Mutations in a nanobody directed at a BppU N-terminal domain

Target, a bacterial BppU N-terminal domain-containing protein: MADTIRLVKGDAKPVVILTLTDESTDSALDVSPSGTTVSVRFRKANTDTLLSTINCTNVTNGTDGKVQFDFSGGILDNVDAGQYEGEVVVTTSGAGTQTVYELLSFRVRDNLT

Starting binder, a 124-residue nanobody (VHH): QVQLQESGGGLVQAGGSLRLSCAASGRTFSLNVMGWFRQAPGKEREFVAAVNLIGGSTYYADSVKGRFTISRDNAKNTVFLQMNSLKPEDTAVYYCAGQRYLIFRGDEEDYDYWGKGTQVTVSS

Here is the predicted structure of the unmutated complex.
């Protein structure tokens, strides 16, 4: 079942934790090596407009594949209510860029003010 | 995919104790939170307790604080709910739940995986 992460316009939260998977071993992808970056390309669903490239940080030391991000910096300040997507991109020095095929799914609601 | 299976429900007299277990299988490394919800006859399902699988922080509904304790095993594949000082109003089906993306939220809509439930009946 695809999960949808619920967001509120204008919030900097929630903190989202991803577990990156190494499909060849069916286990967590080790992102601890130096020069490894993880980002999320955030956009409204069914559009080509990139709203933000959100940098992730490791939750622990990176060997468990767990990285986190939030919506600080006003990412949700000027978005409409609706469906949004995140494309996860992993870049490893010397190994190039890997794009996670399955998109993250978000639903934004308006705040009450 | 993750599968959740509850066990440990049953009939107990008021003031008694039960310990529920929830075993996770599949891609368990992808879970960030596991917890318990319950649904009494004629009521909406409500949050009971949760544990962040990163860091081990625990959370409880006000109605169970001091009486229920959530814990987990070292492998983080099994979560327990120790229920002490049980009352008739604790009678419900207890559901194990899990989520992959958040640290903790008490809203059932944020949980991705659900067990089938285990009945707890507290007689007076």
């Amino acid at each position: 079942m695809a999960d949808t992460i619920r967001l509120v316009k204008g919030d900097a939260k929630p903190v989202v934790i991803l577990t990156l998977t190494d499909e060849s071993t069916d286990s967590a992808l080790d992102v601890s090596p130096s020069g490894t970056t993880v980002s999320v390309r955030f956009r409204k669903a069914n559009t080509d407009t990139l709203l933000s490239t959100i940098n992730c940080t490791n939750v622990t030391n990176g060997t468990d594949g767990k990285v986190q991000f939030d919506f600080s910096g006003g990412i949700l300040d000027n978005v409409d209510a609706g469906q949004y997507e995140g494309e996860v991109v992993v870049t490893t020095s010397g190994a190039g860029t890997q794009t996670v095929y399955e998109l993250l799914s978000f639903r934004v609601r308006d705040n009450l003010t | 995919q993750v599968q959740l299976q509850e066990s440990g429900g049953g009939l107990v007299q008021a003031g008694g104790s039960l310990r529920l277990s929830c075993a996770a299988s599949g891609r368990t490394f992808s879970l960030n939170v596991m917890g318990w919800f319950r649904q009494a006859p004629g009521k909406e399902r409500e949050f009971v307790a949760a544990v962040n699988l990163i860091g081990g922080s625990t959370y409880y509904a006000d109605s169970v604080k001091g009486r229920f304790t959530i814990s987990r095993d070292n492998a983080k594949n099994t979560v327990f709910l120790q229920m002490n000082s049980l009352k008739p109003e604790d009678t419900a089906v207890y559901y194990c739940a899990g989520q992959r993306y958040l640290i903790f939220r008490g809203d059932e809509e944020d949980y991705d995986y659900w067990g089938k439930g285990t009945q707890v009946t507290v007689s007076s």

The site spanned several strands and loops of the target. The binder's CDR1 lay against target Thr19, Lys66 and an acidic loop bearing Glu23 and Asp26, while CDR2 reached target Ile17, Val59 and Lys66. CDR3 covered a nonpolar patch formed by target Ile5, Leu18 and Leu104 and met the charges of target Asp3 and Arg6. Numbering runs sequentially along each chain, without an antibody scheme, and all mutations are in the binder. Every structure and binding effect described here was computed, not measured, and may be mistaken.

1. Upon Asn32Asp + Arg100Asn + Tyr101Leu + Arg105Lys, the complex was predicted to form far less readily than with the starting design, and no reliable pose emerged. Binder Asn32 had hydrogen-bonded to the target's Ile17 backbone and Lys66, Arg100 had paired with target Asp3, Tyr101 had covered the nonpolar patch, and Arg105 had bonded to the target's Arg6 backbone. No single mutation could be blamed.

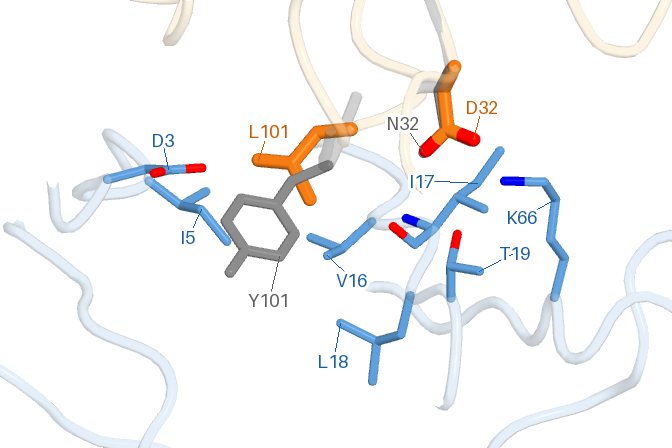
Tyr101Leu and Asn32Asp laid onto the earlier pose near target Ile5, Ile17, Leu18 and Lys66, with old side chains gray, new ones orange and target residues blue. Dashes in these pictures mark polar contacts in a single prediction; the description keeps to bonds found in a majority of the models.

2. In this model, Asn32Phe + Ile54Phe + Arg100Tyr + Asp112Met appeared to leave the binder much worse at binding, with its placement uncertain. Two phenyl rings replaced smaller side chains beside target Ile17 and Lys66, possibly crowding them. Removing the repulsion between binder Asp112 and target Asp3 might have helped, but the arginine that paired with Asp3 went too.

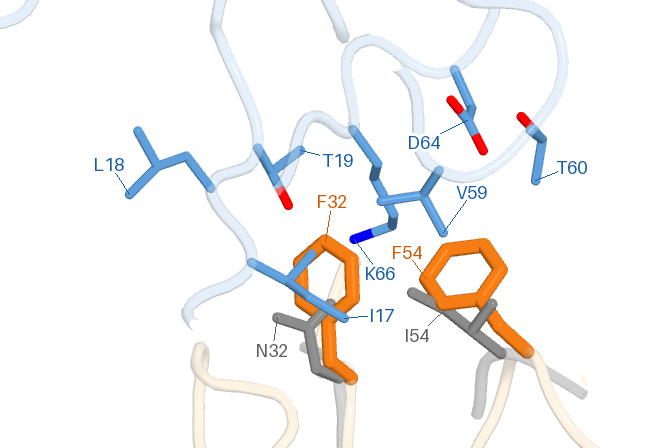
Ile54Phe and Asn32Phe laid onto the earlier pose near target Ile17, Val59 and Lys66.

3. The Ser30Arg + Asn32Asp + Asp107Glu + Asp112Met variant was modelled as a far weaker binder and could not be placed reliably. Binder Ser30 had only grazed the target, and glutamate kept the charge with which Asp107 had met target Arg6. Aspartate at 32, however, lacked asparagine's hydrogen-bond donor for the target's Ile17 backbone, one possible cause.

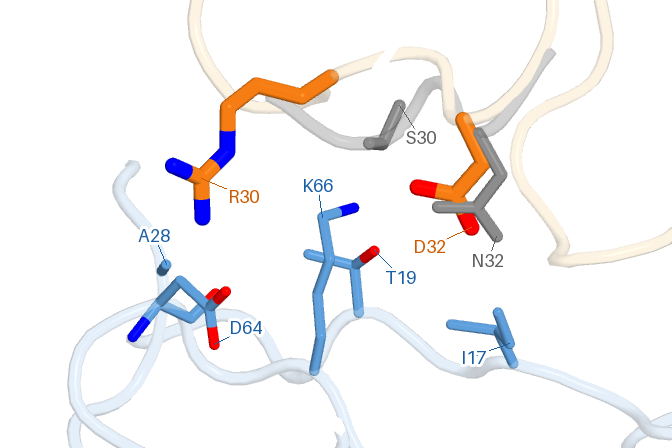
Asn32Asp and Ser30Arg laid onto the earlier pose near target Ile17, Thr19 and Lys66.

4. With Phe29Ser + Ser30Trp + Arg100His, predicted binding came out far weaker than for the working design, and the pose was unresolved. Binder Phe29 had rested on target Thr19, Asp26, Ser27 and Ala28, a surface serine is too small to cover. Position 30 gained considerable bulk, and histidine, short and mostly neutral, was unlikely to reproduce the Arg100 salt bridge.

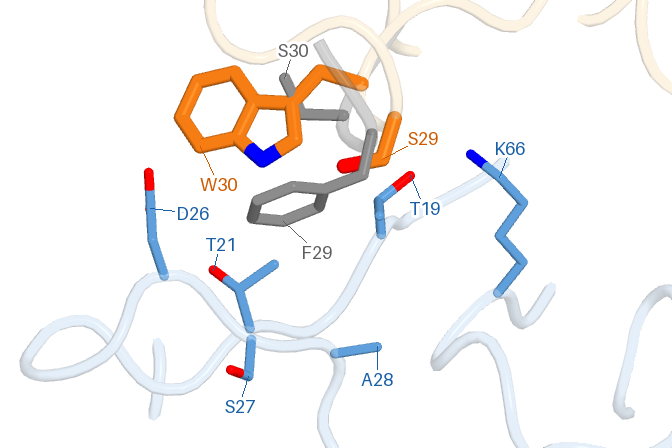
Phe29Ser and Ser30Trp beside target Thr19, Asp26, Ser27 and Ala28.

5. Variant Arg27Tyr + Phe29Ser + Ile54Leu + Arg100Gly was classed by prediction as strongly affinity-lowering, and gave no dependable pose. It removed the ring at 29, reshaped the side chain at 54 and discarded two arginines, including binder Arg27, which had bridged target Glu23 and Asp26. Their separate costs were unknown.

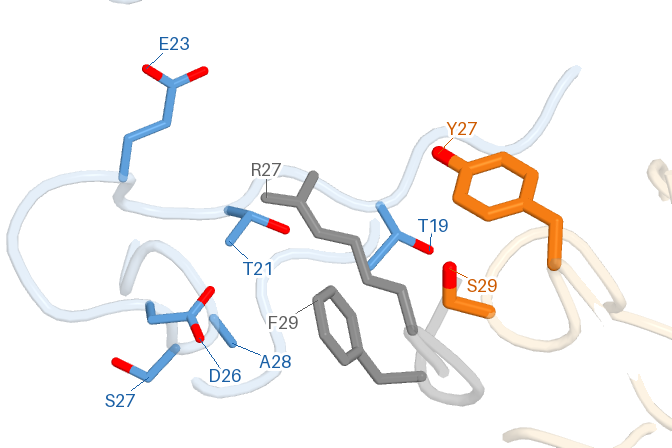
Phe29Ser and Arg27Tyr beside target Thr19, Glu23 and Asp26.

6. Put simply, Arg27His was expected to make the binder stick far less tightly. This one change left the complex without a settled pose. Histidine presumably had neither the reach nor the steady positive charge to engage target Glu23 and Asp26, suggesting that those salt bridges anchored CDR1.

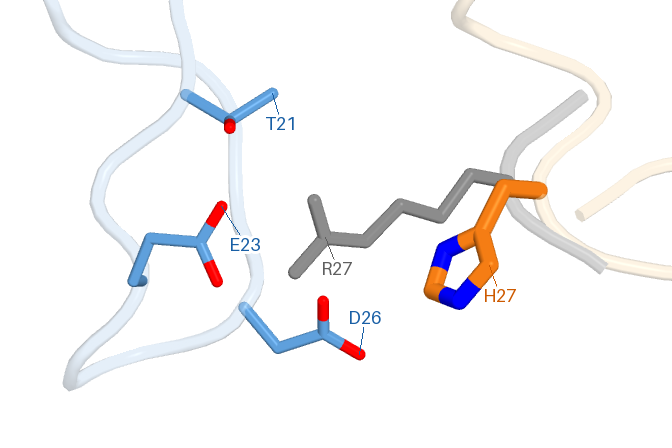
Arg27His beside target Thr21, Glu23 and Asp26.

7. Upon Ile54Val, the complex was predicted to form more readily, and this variant became the working design. In CDR2, isoleucine had touched target Ile17, Val59 and Lys66, whereas valine kept only Lys66. Those losses did not explain the gain, although having one carbon fewer may have let the neighboring CDR1 settle closer.

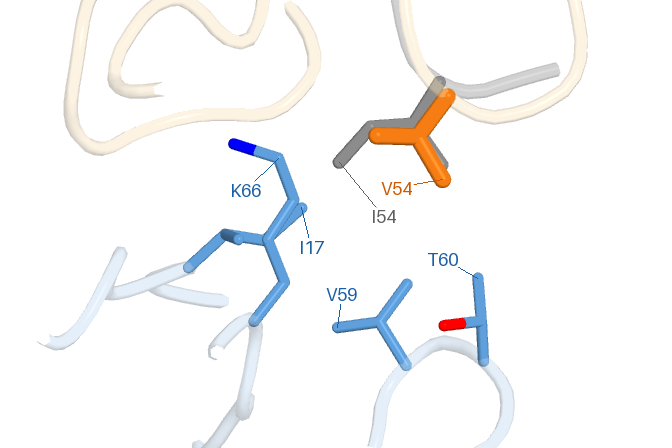
Ile54Val beside target Ile17, Val59 and Lys66.

8. In this model, Phe29Leu + Ser30Gly + Asp112Thr appeared to leave the binder much worse at binding, with no trustworthy pose. Binder Phe29 had by now also reached target Thr21, and Ser30 lay against target Thr19, while Asp112 hardly met the target. Losing the flat ring and loosening CDR1 with glycine were both plausible causes.

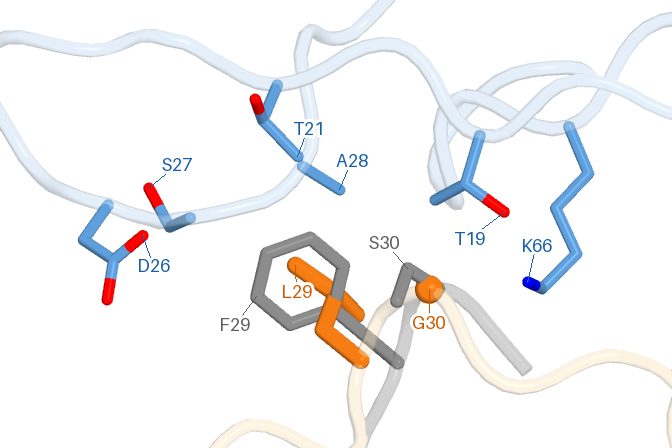
Phe29Leu and Ser30Gly beside target Thr19, Thr21 and Asp26.

9. The Phe29Trp + Tyr101Phe + Asp112Ser variant, modelled with the target, was seemingly a stronger binder, and all three mutations were carried forward. Binder Trp29 covered much the same surface as phenylalanine, apart from target Thr21. Phe101 kept the nonpolar patch and the backbone hydrogen bond to target Ile17, and added contact with target Asp3. Ser112 remained peripheral but removed a negative charge near that aspartate. The credit could not be divided.

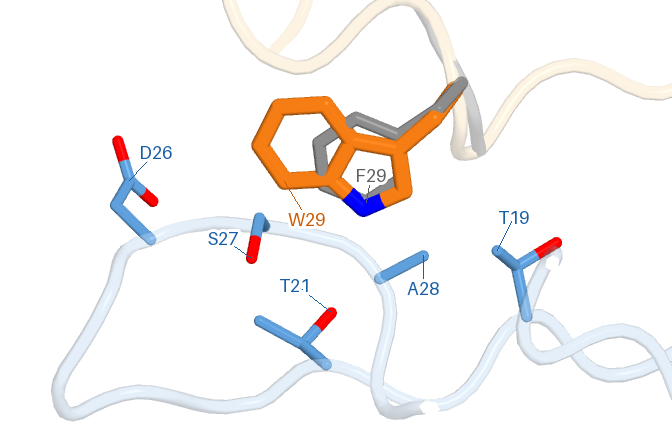
Phe29Trp beside target Thr19, Thr21, Asp26, Ser27 and Ala28.

10. With Leu102Asp + Arg105Asn + Asp110Gln, predicted binding came out far weaker than for the working design. In CDR3, position 102 moved from target Pro14 and Val16 to Ile17, and Asn105 made no lasting contact. Gln110 exchanged a salt bridge to target Arg6 for a hydrogen bond to the target's Thr4 backbone. Binder Arg100 also lost target Asp3, so the loop had apparently shifted at the expense of two ion pairs.

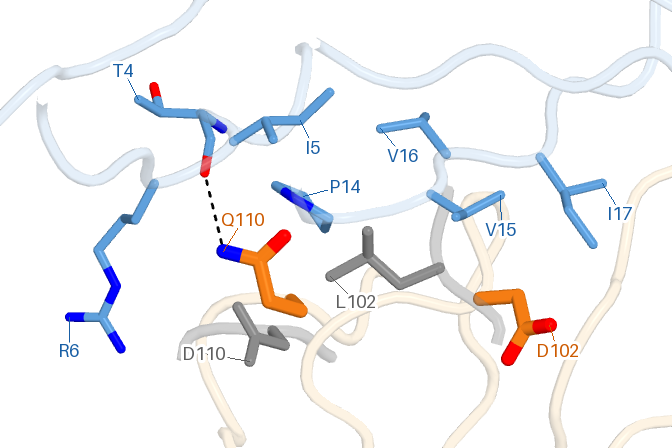
Leu102Asp and Asp110Gln beside target Thr4, Arg6, Pro14 and Ile17.

11. Variant Asp110Gln was classed by prediction as affinity-lowering. The neutral amide merely brushed target Arg6, where aspartate had formed a salt bridge. Binder Arg105 no longer sat close to that like charge, but any relief apparently failed to repay the lost ion pair.

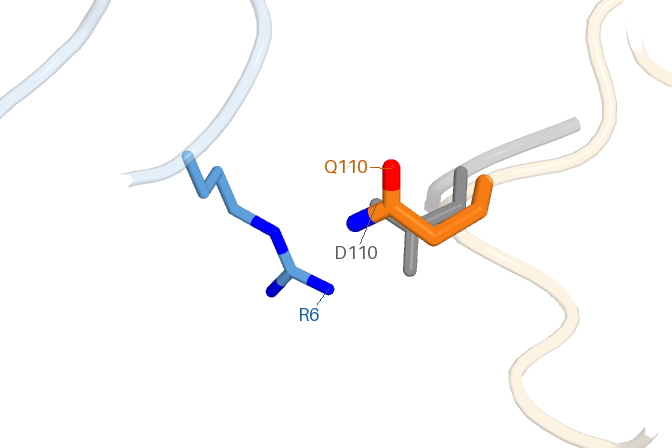
Asp110Gln beside target Arg6.

12. Put simply, Leu102Asp was expected to make the binder stick less tightly. Aspartate gave up leucine's nonpolar contacts with target Pro14 and Val16 and took over the backbone hydrogen bond to target Ile17 from binder Phe101. Binder Ile103 traded target Ile17 for Ile5. This apparent slip of CDR3 may have outweighed a new hydrogen bond from binder Asn32 to target Thr19.

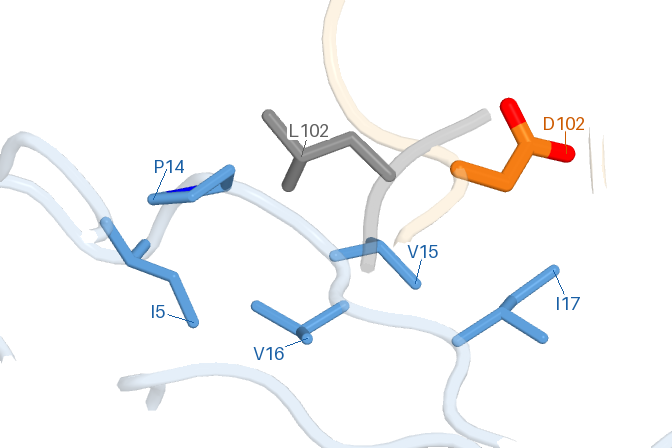
Leu102Asp beside target Pro14, Val16 and Ile17.

13. Upon Ser30Arg + Asn52Ser + Leu102Asp + Ser112His, the complex was predicted to form more readily, and all four mutations entered the working design. Binder Arg30 hydrogen-bonded to target Thr21, Trp29 gained bonds to target Thr19 and Thr21, and Asn32 gained one to Thr19. His112 lay against target Asp3, while position 52 still had no steady partner. Asp102 again touched target Ile17, but Phe101 now kept its backbone bond. Since Leu102Asp alone had been unfavorable, its companions probably offset it or changed its setting.

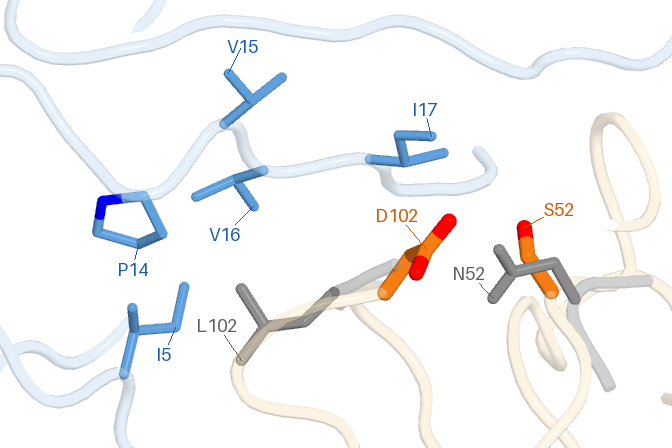
Leu102Asp and Asn52Ser, shown with target Pro14, Val16 and Ile17.

14. In this model, Phe101Tyr appeared to leave the binder worse at binding. The restored tyrosine still covered target Ile5, Val16, Leu18 and Leu104, but lost the contact with Asp3 and the backbone bond to Ile17. Tyrosine had made that bond in the starting design, so its hydroxyl probably nudged the ring out of place in this particular setting.

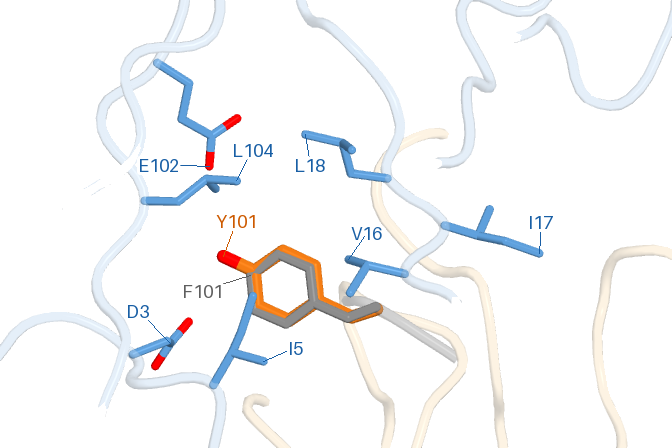
Phe101Tyr beside target Asp3, Ile5, Ile17, Leu18 and Leu104.

15. The Arg100Lys variant, modelled with the target, was seemingly a far weaker binder. Arginine had by this stage bridged both target Asp3 and target Glu102, whereas lysine paired only with Asp3. Charge alone was apparently insufficient, and the broad guanidinium group seemed necessary to span both carboxylates.

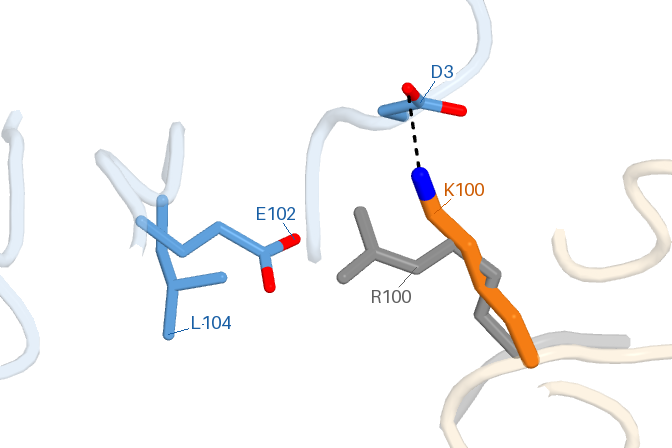
Arg100Lys beside target Asp3, Glu102 and Leu104.

16. With Trp29Leu + Asn32Pro + Ser52Asn + Asp102Leu, predicted binding came out far weaker than for the working design, and no convincing pose was found. The last two mutations restored starting residues. The first two seemed likelier causes, since leucine lacked the indole that lay on and bonded to target Thr21, and proline could not replace asparagine's bonds to target Thr19 and Lys66.

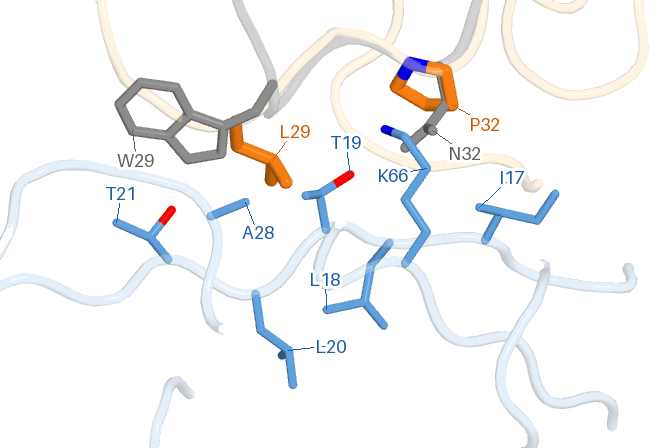
Trp29Leu and Asn32Pro laid onto the earlier pose near target Ile17, Thr19, Thr21 and Lys66.

17. Variant Trp29Thr + Phe101Leu + Asp110Arg was classed by prediction as strongly affinity-lowering, and its orientation remained uncertain. It removed the rings that had covered the target's Thr19 region and nonpolar patch, and put a positive charge where aspartate had paired with target Arg6. Any of these could have contributed.

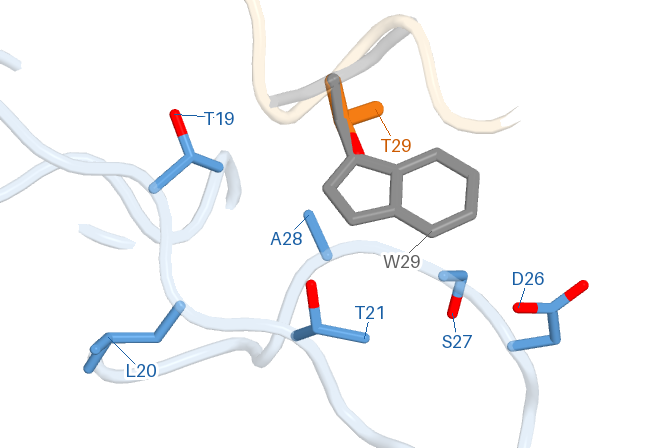
Trp29Thr beside target Thr19, Thr21, Asp26 and Ala28.

18. Put simply, Phe101His was expected to make the binder stick far less tightly. Histidine kept the backbone bond to target Ile17 and added hydrogen bonds to target Asp3 and the Ile17 backbone, but lost target Leu18 and Leu104. Binder Trp29 also lost bonds to target Thr19 and Thr21. The new polar contacts apparently could not replace a fully covered nonpolar patch.

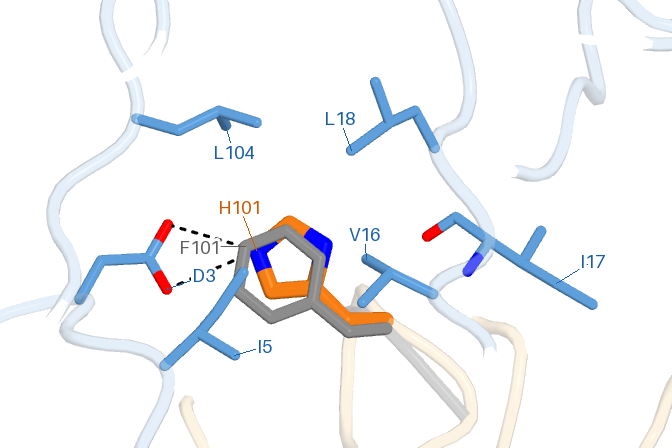
Phe101His beside target Asp3, Ile5, Ile17, Leu18 and Leu104.

The best design was variant 13, which differed from the start by Phe29Trp + Ser30Arg + Asn52Ser + Ile54Val + Tyr101Phe + Leu102Asp + Asp112His. It was predicted to bind far better than the starting nanobody, with a confidently modelled interface.

Final binder: QVQLQESGGGLVQAGGSLRLSCAASGRTWRLNVMGWFRQAPGKEREFVAAVSLVGGSTYYADSVKGRFTISRDNAKNTVFLQMNSLKPEDTAVYYCAGQRFDIFRGDEEDYHYWGKGTQVTVSS

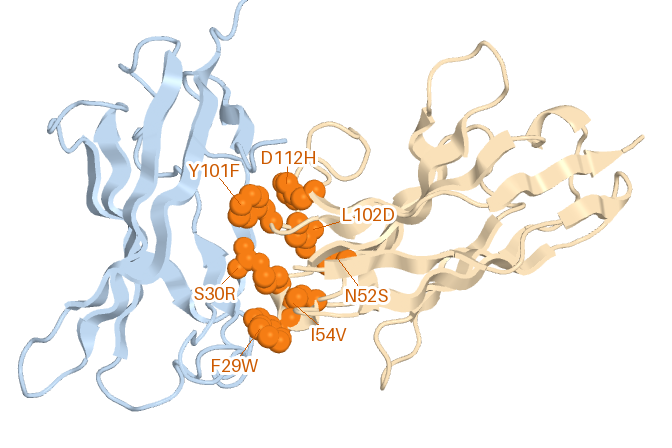
The whole final complex, with the target pale blue, the binder pale orange and side chains that differ from the start as orange spheres.

Against this target, the predictions favored arginine at binder position 27, facing target Glu23 and Asp26, and at 100, spanning target Asp3 and Glu102. They favored an acid at 110, which joined binder Asp107 and Glu109 around target Arg6. At 101 they preferred phenylalanine, covering the nonpolar patch while its backbone bonded to target Ile17, and at 54 the compact valine, beside target Lys66. With less certainty, because these were changed only in combination, they favored a large aromatic at 29, hydrogen-bonding Arg30 and Asn32 toward target Thr21 and Thr19, and a residue without negative charge at 112.

The predictions argued against replacing either anchoring arginine, even with lysine at 100, and against neutralizing position 110, making the ring at 101 more polar or introducing Asp102 on its own. Every variant that lost the ring at 29 or the asparagine at 32 also fared far worse in the model, although each carried other mutations.